# Minibinder mutations against a cupin domain-containing protein

Target, a cupin domain-containing protein: MSDPSPFPSGGGPGGGTVKKPWGWENRFAVTEKYLGKVIHINAGEMLSLQYHRQKDETLLVTKGAMDLQLEDDRGNLQTHRLTPGMARRIVPGRKHRMIGVEACEFFEVSSPEIDDVVRLEDKYGREGTSTA

Starting binder: QLFEGGSREAAFNFGKFVLIYLARLEPGGKKFNFEEIKSYEDAERLLKEAAEKYPDKRPVAEAALRILEENRNR

This is the structural model for those sequences.
């Protein structure tokens, strides 16, 4: 039983936001065709080193500064400093990690897969899990 | 389907998501669903209006506009 509404209840910190060990995310649009999120990373915290099986996503930094570690075509992680207004696409299978250089937020739009992550390294002990 | 600097359709969808996000931030403001924004030109017009209305979110609205412009003729 799913709700196809692109406007999930709540918004911002504490109102319909999912808490994470590194910050929070707000899933402001969940549809059969697209997923939209705002993600906040606390200063000095980071998401898992991970890849997605099917999810194709584009992120756009909205506040602060983030380092994006992103696998290049040779399989090596390269670091990209992203500040507000900068965007980067992450294709399925491409290893990546987002690091809050300072408290930062980014907008993510993607294909609709929610529980599609493979965590390779996690500061918070979640290696091997796929739950978003 | 969705990708940075990609097809015109992907840029259009990205712009629509940014508009939905920005509209949720304005108390008493217009609400959109994804299907209400029917044309590239409407998305561009609405993003320009949002950039004027949301000074603290202007970089986000302008980034979406750049993506739409870069992909207009693809």
């Amino acid at each position: 039983m799913s709700d196809p509404s692109p406007f999930p209840s709540g918004g911002g910190p504490g109102g319909g936001t999912v808490k994470k060990p590194w910050g929070w995310e707000n899933r402001f649009a969940v549809t059969e065709k697209y997923l939209g999120k705002v993600i906040h990373i606390n200063a000095g915290e980071m998401l898992s080193l991970q890849y997605h099986r099917q999810k194709d996503e584009t992120l756009l930094v909205t506040k602060g500064a983030m380092d994006l570690q992103l696998e290049d075509d040779r399989g090596n992680l390269q670091t990209h400093r992203l500040t507000p207004g900068m965007a980067r696409r992450i294709v399925p299978g491409r290893k990546h990690r987002m690091i809050g250089v300072e408290a930062c937020e980014f907008f993510e739009v993607s294909s609709p897969e929610i529980d599609d992550v493979v965590r390779l390294e996690d500061k918070y002990g979640r290696e091997g899990t796929s739950t978003a | 389907q969705l990708f940075e600097g990609g097809s015109r359709e992907a840029a259009f969808n990205f712009g629509k998501f940014v508009l939905i996000y920005l509209a949720r931030l304005e108390p008493g403001g217009k609400k959109f669903n994804f299907e209400e924004i029917k044309s590239y030109e409407d998305a561009e017009r609405l993003l320009k209006e949002a950039a004027e209305k949301y000074p603290d979110k202007r970089p986000v609205a302008e980034a979406a506009l750049r993506i739409l412009e870069e992909n207009r003729n693809r």

All structures and binding effects here were predictions from modelled interfaces, not measurements.

## Helix 1 and the binder's loops

V18L/F34L changed a helix 1 position and a loop position in the starting binder, which had no reliable pose from which to read contacts. The mutant was expected to bind about as well as the start and was not kept. L18 lay against target F107, while L34 found no consistent partner.

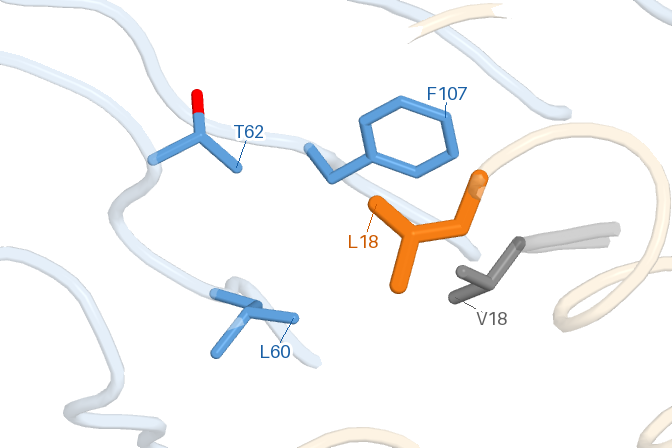
V18L beside target L60, T62 and F107, with the old side chain gray, the new one orange and target residues blue. Only one of the repeated predictions is pictured each time, with dashes for its possible hydrogen bonds; the discussion ignores those that don't recur across predictions.

E4F/I20V, in the N-terminal loop and helix 1, was also made on the start, so the old contacts were again unknown. It was expected to be a much stronger binder and became the working design. F4 nestled among target Y34, D56, E57, V109, S110 and S111, its backbone hydrogen-bonding to target T58, and V20 met target F7. An aromatic ring probably suited this partly acidic pocket better than a glutamate, although the two mutations were not separated.

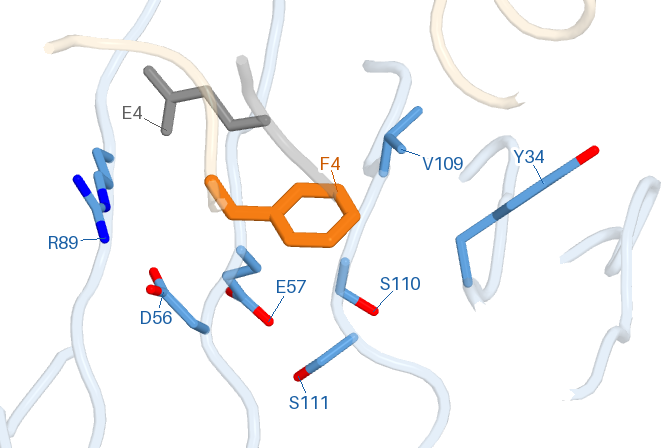
E4F with target Y34, D56, E57, R89, V109, S110 and S111, the old binder laid onto the new pose.

N13A removed a helix 1 amide that both touched and hydrogen-bonded to target Y34. The prediction was a stronger binder, and the mutation was carried forward. A13 still rested on that tyrosine, suggesting that a compact nonpolar contact was worth more than the hydrogen bond.

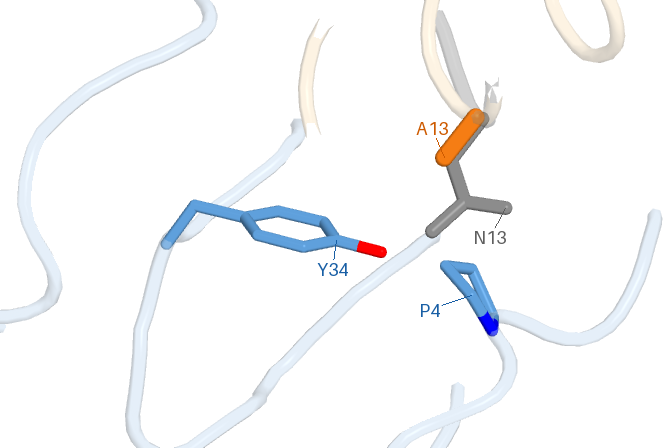
N13A with target P4 and Y34.

## The N-terminal loop near target T58 and R89

In L2K/G5Q, the original leucine had made a backbone hydrogen bond to target T58, and the glycine had grazed target D56 and R89. Expected binding was essentially unchanged, so the working design stood. K2 only brushed target R89, Q5 had no lasting contact, and binder F4 lost touch with target E57. Neither polar side chain seemed to find a useful partner.

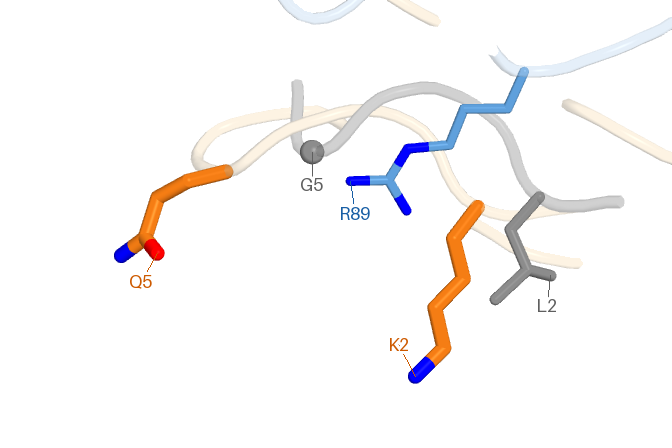
L2K/G5Q with target R89.

F3L shrank a residue that had leaned on target T58 and V109. This mutant was expected to be neither stronger nor weaker and was set aside. L3 lay against target A87 and R88 and took over the backbone bond to target T58 from binder L2, while binder F4 lost target D56 and E57. The loop apparently rearranged, trading one set of contacts for another.

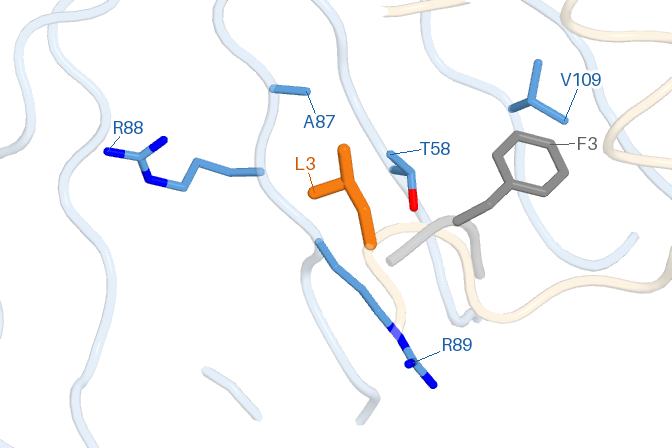
F3L with target T58, A87, R88, R89 and V109.

F3Y/R24F added a hydroxyl to the same phenylalanine and replaced a helix 1 arginine that had rested on target F7. A weaker binder was expected, and the pair was dropped. Y3 touched and hydrogen-bonded to target R89 and took over the backbone bond to target T58, while F24 met target P6. Binder F4 gained target T58 but lost D56 and E57. F3L had shifted the loop similarly at no predicted cost, so that shift alone did not explain the result.

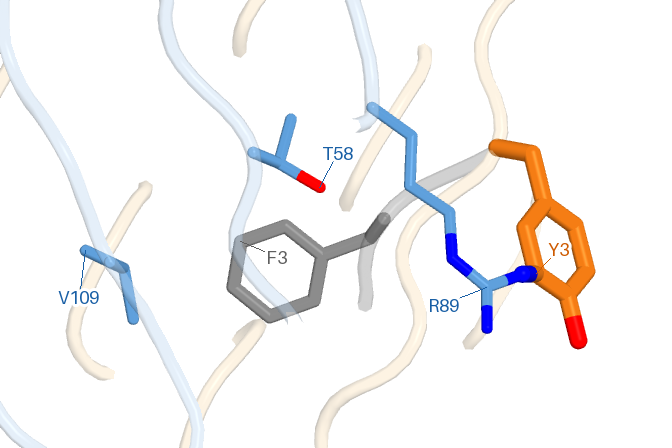
F3Y with target T58, R89 and V109.

L2D put a carboxylate on the residue whose backbone bonded to target T58. It was expected to be a weaker binder and was not kept. D2 held no stable contact, and binder F3 came away from target V109. A negative charge may have been unwelcome on a loop running near target D56 and E57.

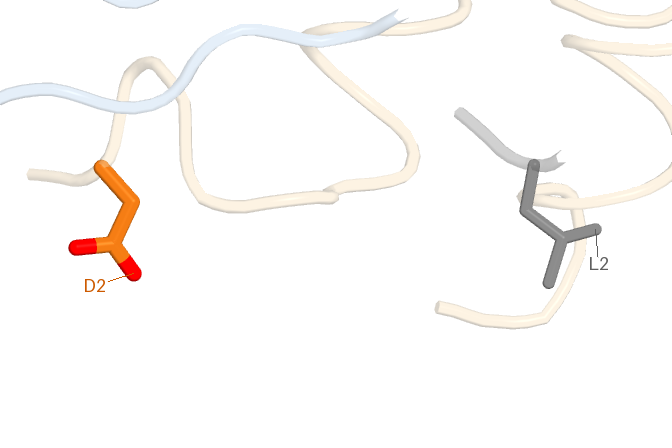
L2D, with the old binder laid onto the new pose and no target residue near enough to draw.

## Contacts around target Y34, T62 and P84

E9Q/A10L altered two helix 1 neighbours: the glutamate had formed a salt bridge with target K33, and the alanine had touched target Y34. Predicted binding hardly moved, and the working design stayed. Q9 had no regular partner, L10 remained on target Y34, and binder F14 lost target F107. The larger side chain at position 10 may have offset these losses, but the pair could not establish that.

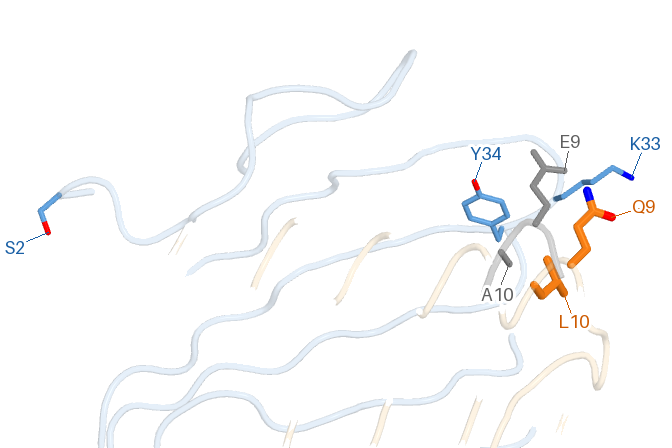
E9Q/A10L with target S2, K33 and Y34.

R24K/V60F replaced the arginine on target F7 and a helix 3 valine that sat on target T62 and P84. The mutant was expected to bind more weakly and was discarded. K24 touched target P6 and bonded to its backbone, and F60 added target G85 to the valine's contacts. Binder Y21 switched its hydrogen bond from the side chain of target T62 to the backbone, and binder F4 lost target S111 and its bond to T58. The bulkier ring perhaps nudged the binder out of position.

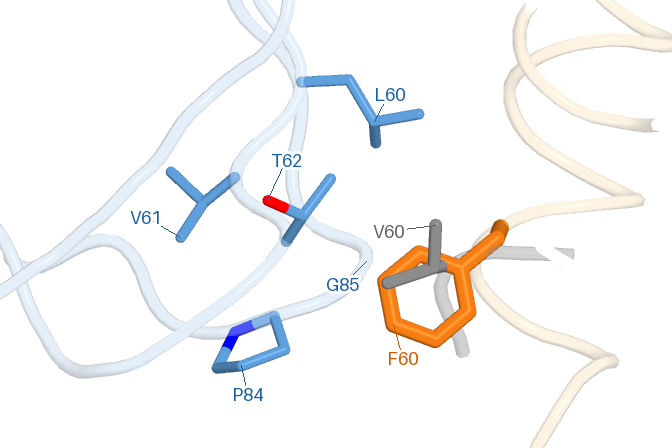
V60F with target L60, V61, T62, P84 and G85.

L2V/A10I placed β-branched side chains at the residue bonded to target T58 and the one touching target Y34. Expected to be a stronger binder, it became the working design. I10 stayed on target Y34, while V2 only skimmed target T58 and R89. Isoleucine plausibly covered more of the tyrosine than alanine had, though neither mutation was tested alone.

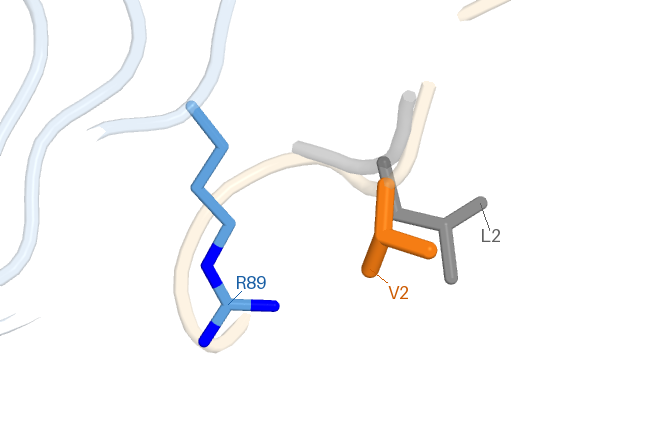
L2V with target R89.

## Helix 1 and the N-terminal loop on the target's strands

F14Y/R24Q changed a helix 1 phenylalanine seated on target L60, F107 and V109, along with the arginine, which by then barely reached target P6, F7 and P8. The mutant was expected to be a much weaker binder and was rejected. Y14 kept target L60 and V109 but traded F107 for contact with T58 and a hydrogen bond to its backbone. Q24 touched target P6. The hydroxyl may have pulled the ring from its hydrophobic seat, although R24Q could have contributed.

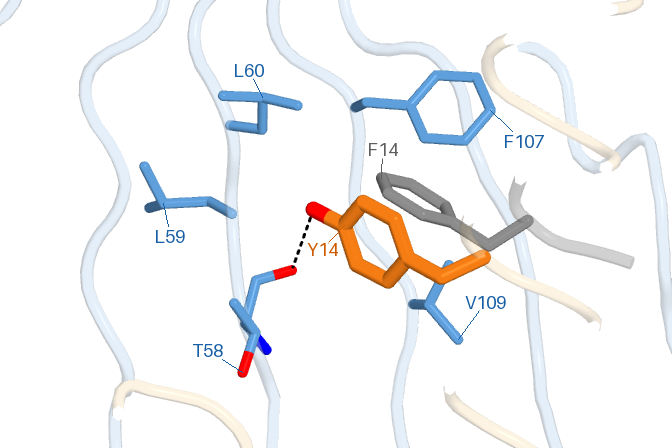
F14Y with target T58, L59, L60, F107 and V109.

K16N replaced a helix 1 lysine that had no persistent target contact. A far weaker binder was predicted, and the lysine stayed. N16 had no such contact either, so the contacts offered no explanation. Asparagine's poorer fit to a helix, or the lost charge, might have mattered.

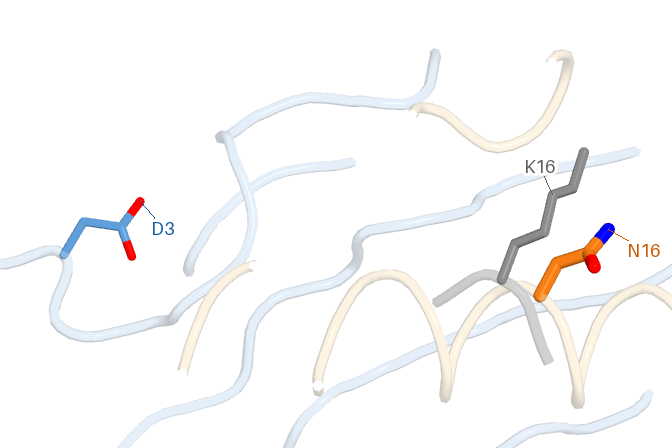
K16N with target D3.

F3L/A13P revisited the phenylalanine on target T58 and V109 and changed the alanine on target Y34. This pair was expected to be a stronger binder and was adopted. L3 made only glancing contact with target T58 and R89, and P13 remained on target Y34. Binder Q1 gained a backbone hydrogen bond to target R89 and binder E9 settled against target K33, while binder A63 left target L60. F3L had been neutral earlier, hinting that the proline's nonpolar ring helped despite its usual cost in a helix, but the background had changed since.

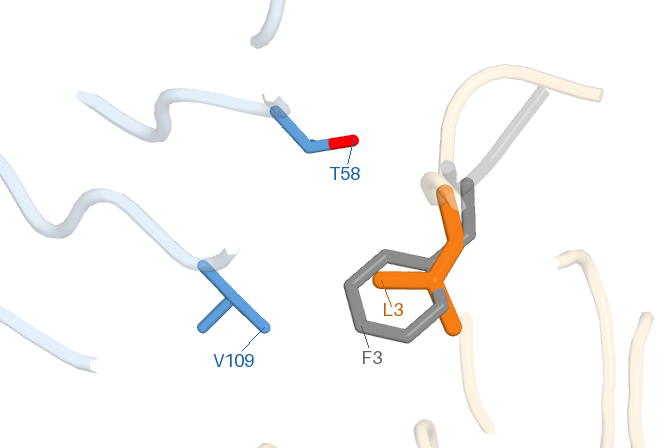
F3L with target T58 and V109.

F4K put a charge in place of the ring held by target Y34, D56, V109, S110 and S111, at a residue also backbone-bonded to target T58. The expected result was a much weaker binder, and F4 was retained. K4 scarcely reached target D56 and R89. Binder Q1 lost its bond to target R89 and binder V2 left target A87 and R88, though binder A63 regained target L60. The ring had probably anchored the whole loop, a job that a charge complementary to the pocket could not do.

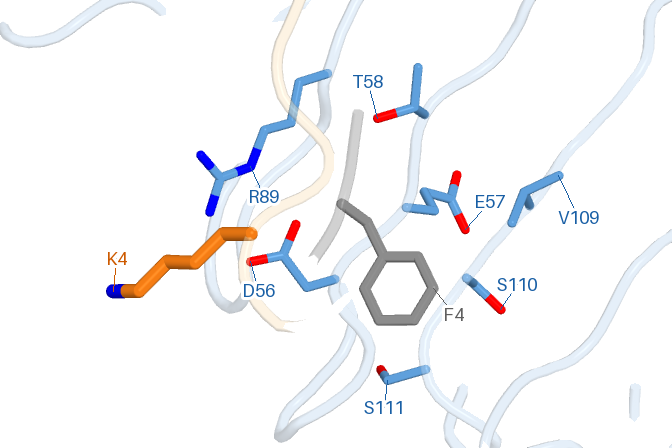
F4K with target D56, E57, T58, R89, V109, S110 and S111.

F14N swapped the ring on target L60, F107 and V109 for a small amide. It too was expected to be a far weaker binder and was not kept. The model no longer placed the binder reliably, suggesting that this hydrophobic patch needed a large nonpolar partner.

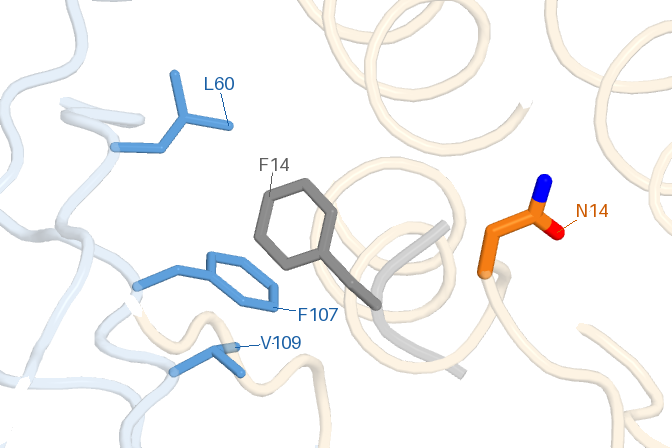
F14N with target L60, F107 and V109, the mutant laid onto the earlier design's pose.

F4A/F14D removed both rings, one from the pocket beside target Y34 and the other from the patch around target L60. Much weaker binding was expected, so the working design was unchanged. No dependable pose emerged, consistent with the single mutations at these positions.

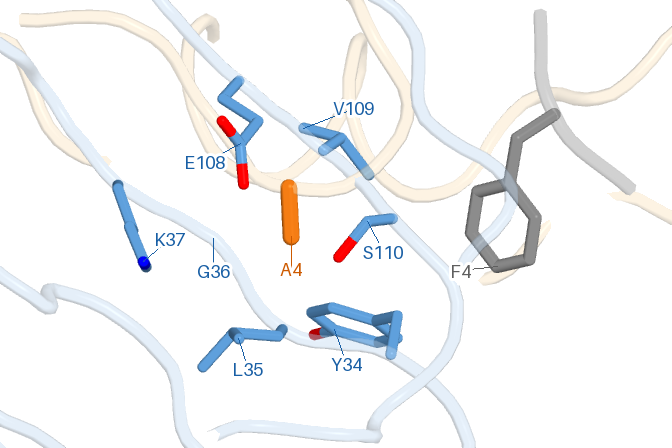
F4A with target Y34, L35, G36, K37, E108, V109 and S110, the mutant laid onto the earlier design's pose.

## The whole interface

The best design carried L2V/F3L/E4F/A10I/N13P/I20V. It had a confidently modelled interface and was expected to be a much stronger binder than the start.

Final binder: QVLFGGSREIAFPFGKFVLVYLARLEPGGKKFNFEEIKSYEDAERLLKEAAEKYPDKRPVAEAALRILEENRNR

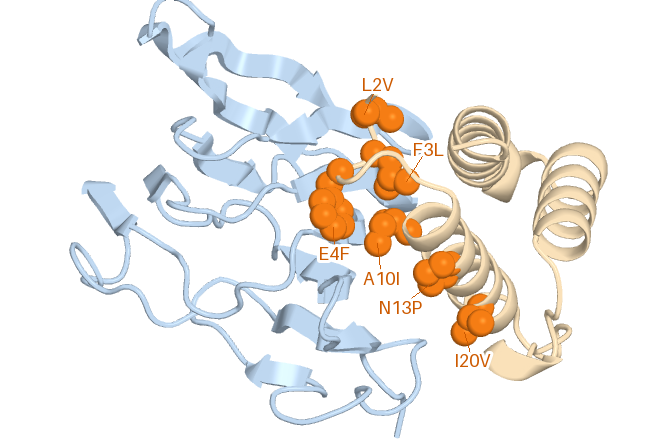
The final complex, with the target pale blue, the binder pale orange and the side chains that differ from the start as orange spheres.

The predictions favored two phenylalanine anchors on the binder: F4 in the pocket formed by target Y34, D56, V109, S110 and S111, and F14 on target L60, F107 and V109. They also favored nonpolar side chains, such as binder I10 and P13, against target Y34, and an N-terminal loop whose backbone bonded to target T58 and R89.

Binder F17, V18, V20 and Y21 extended the modelled hydrophobic face, between them covering target F7, F28, A29, V38 and F107, with Y21 hydrogen-bonding to target T62 and E105. F17 and Y21 were never mutated, so their importance was untested. At the edges, binder E9 paired with target K33, and the small V60 and A63 rested on target T62, P84 and G85.

The predictions disfavored polar or charged replacements for either anchor, aspartate at binder position 2 and asparagine at 16. Tyrosine at 3 or 14 and phenylalanine at 60 also looked unpromising, but each came with a mutation of binder R24 and could not be blamed alone.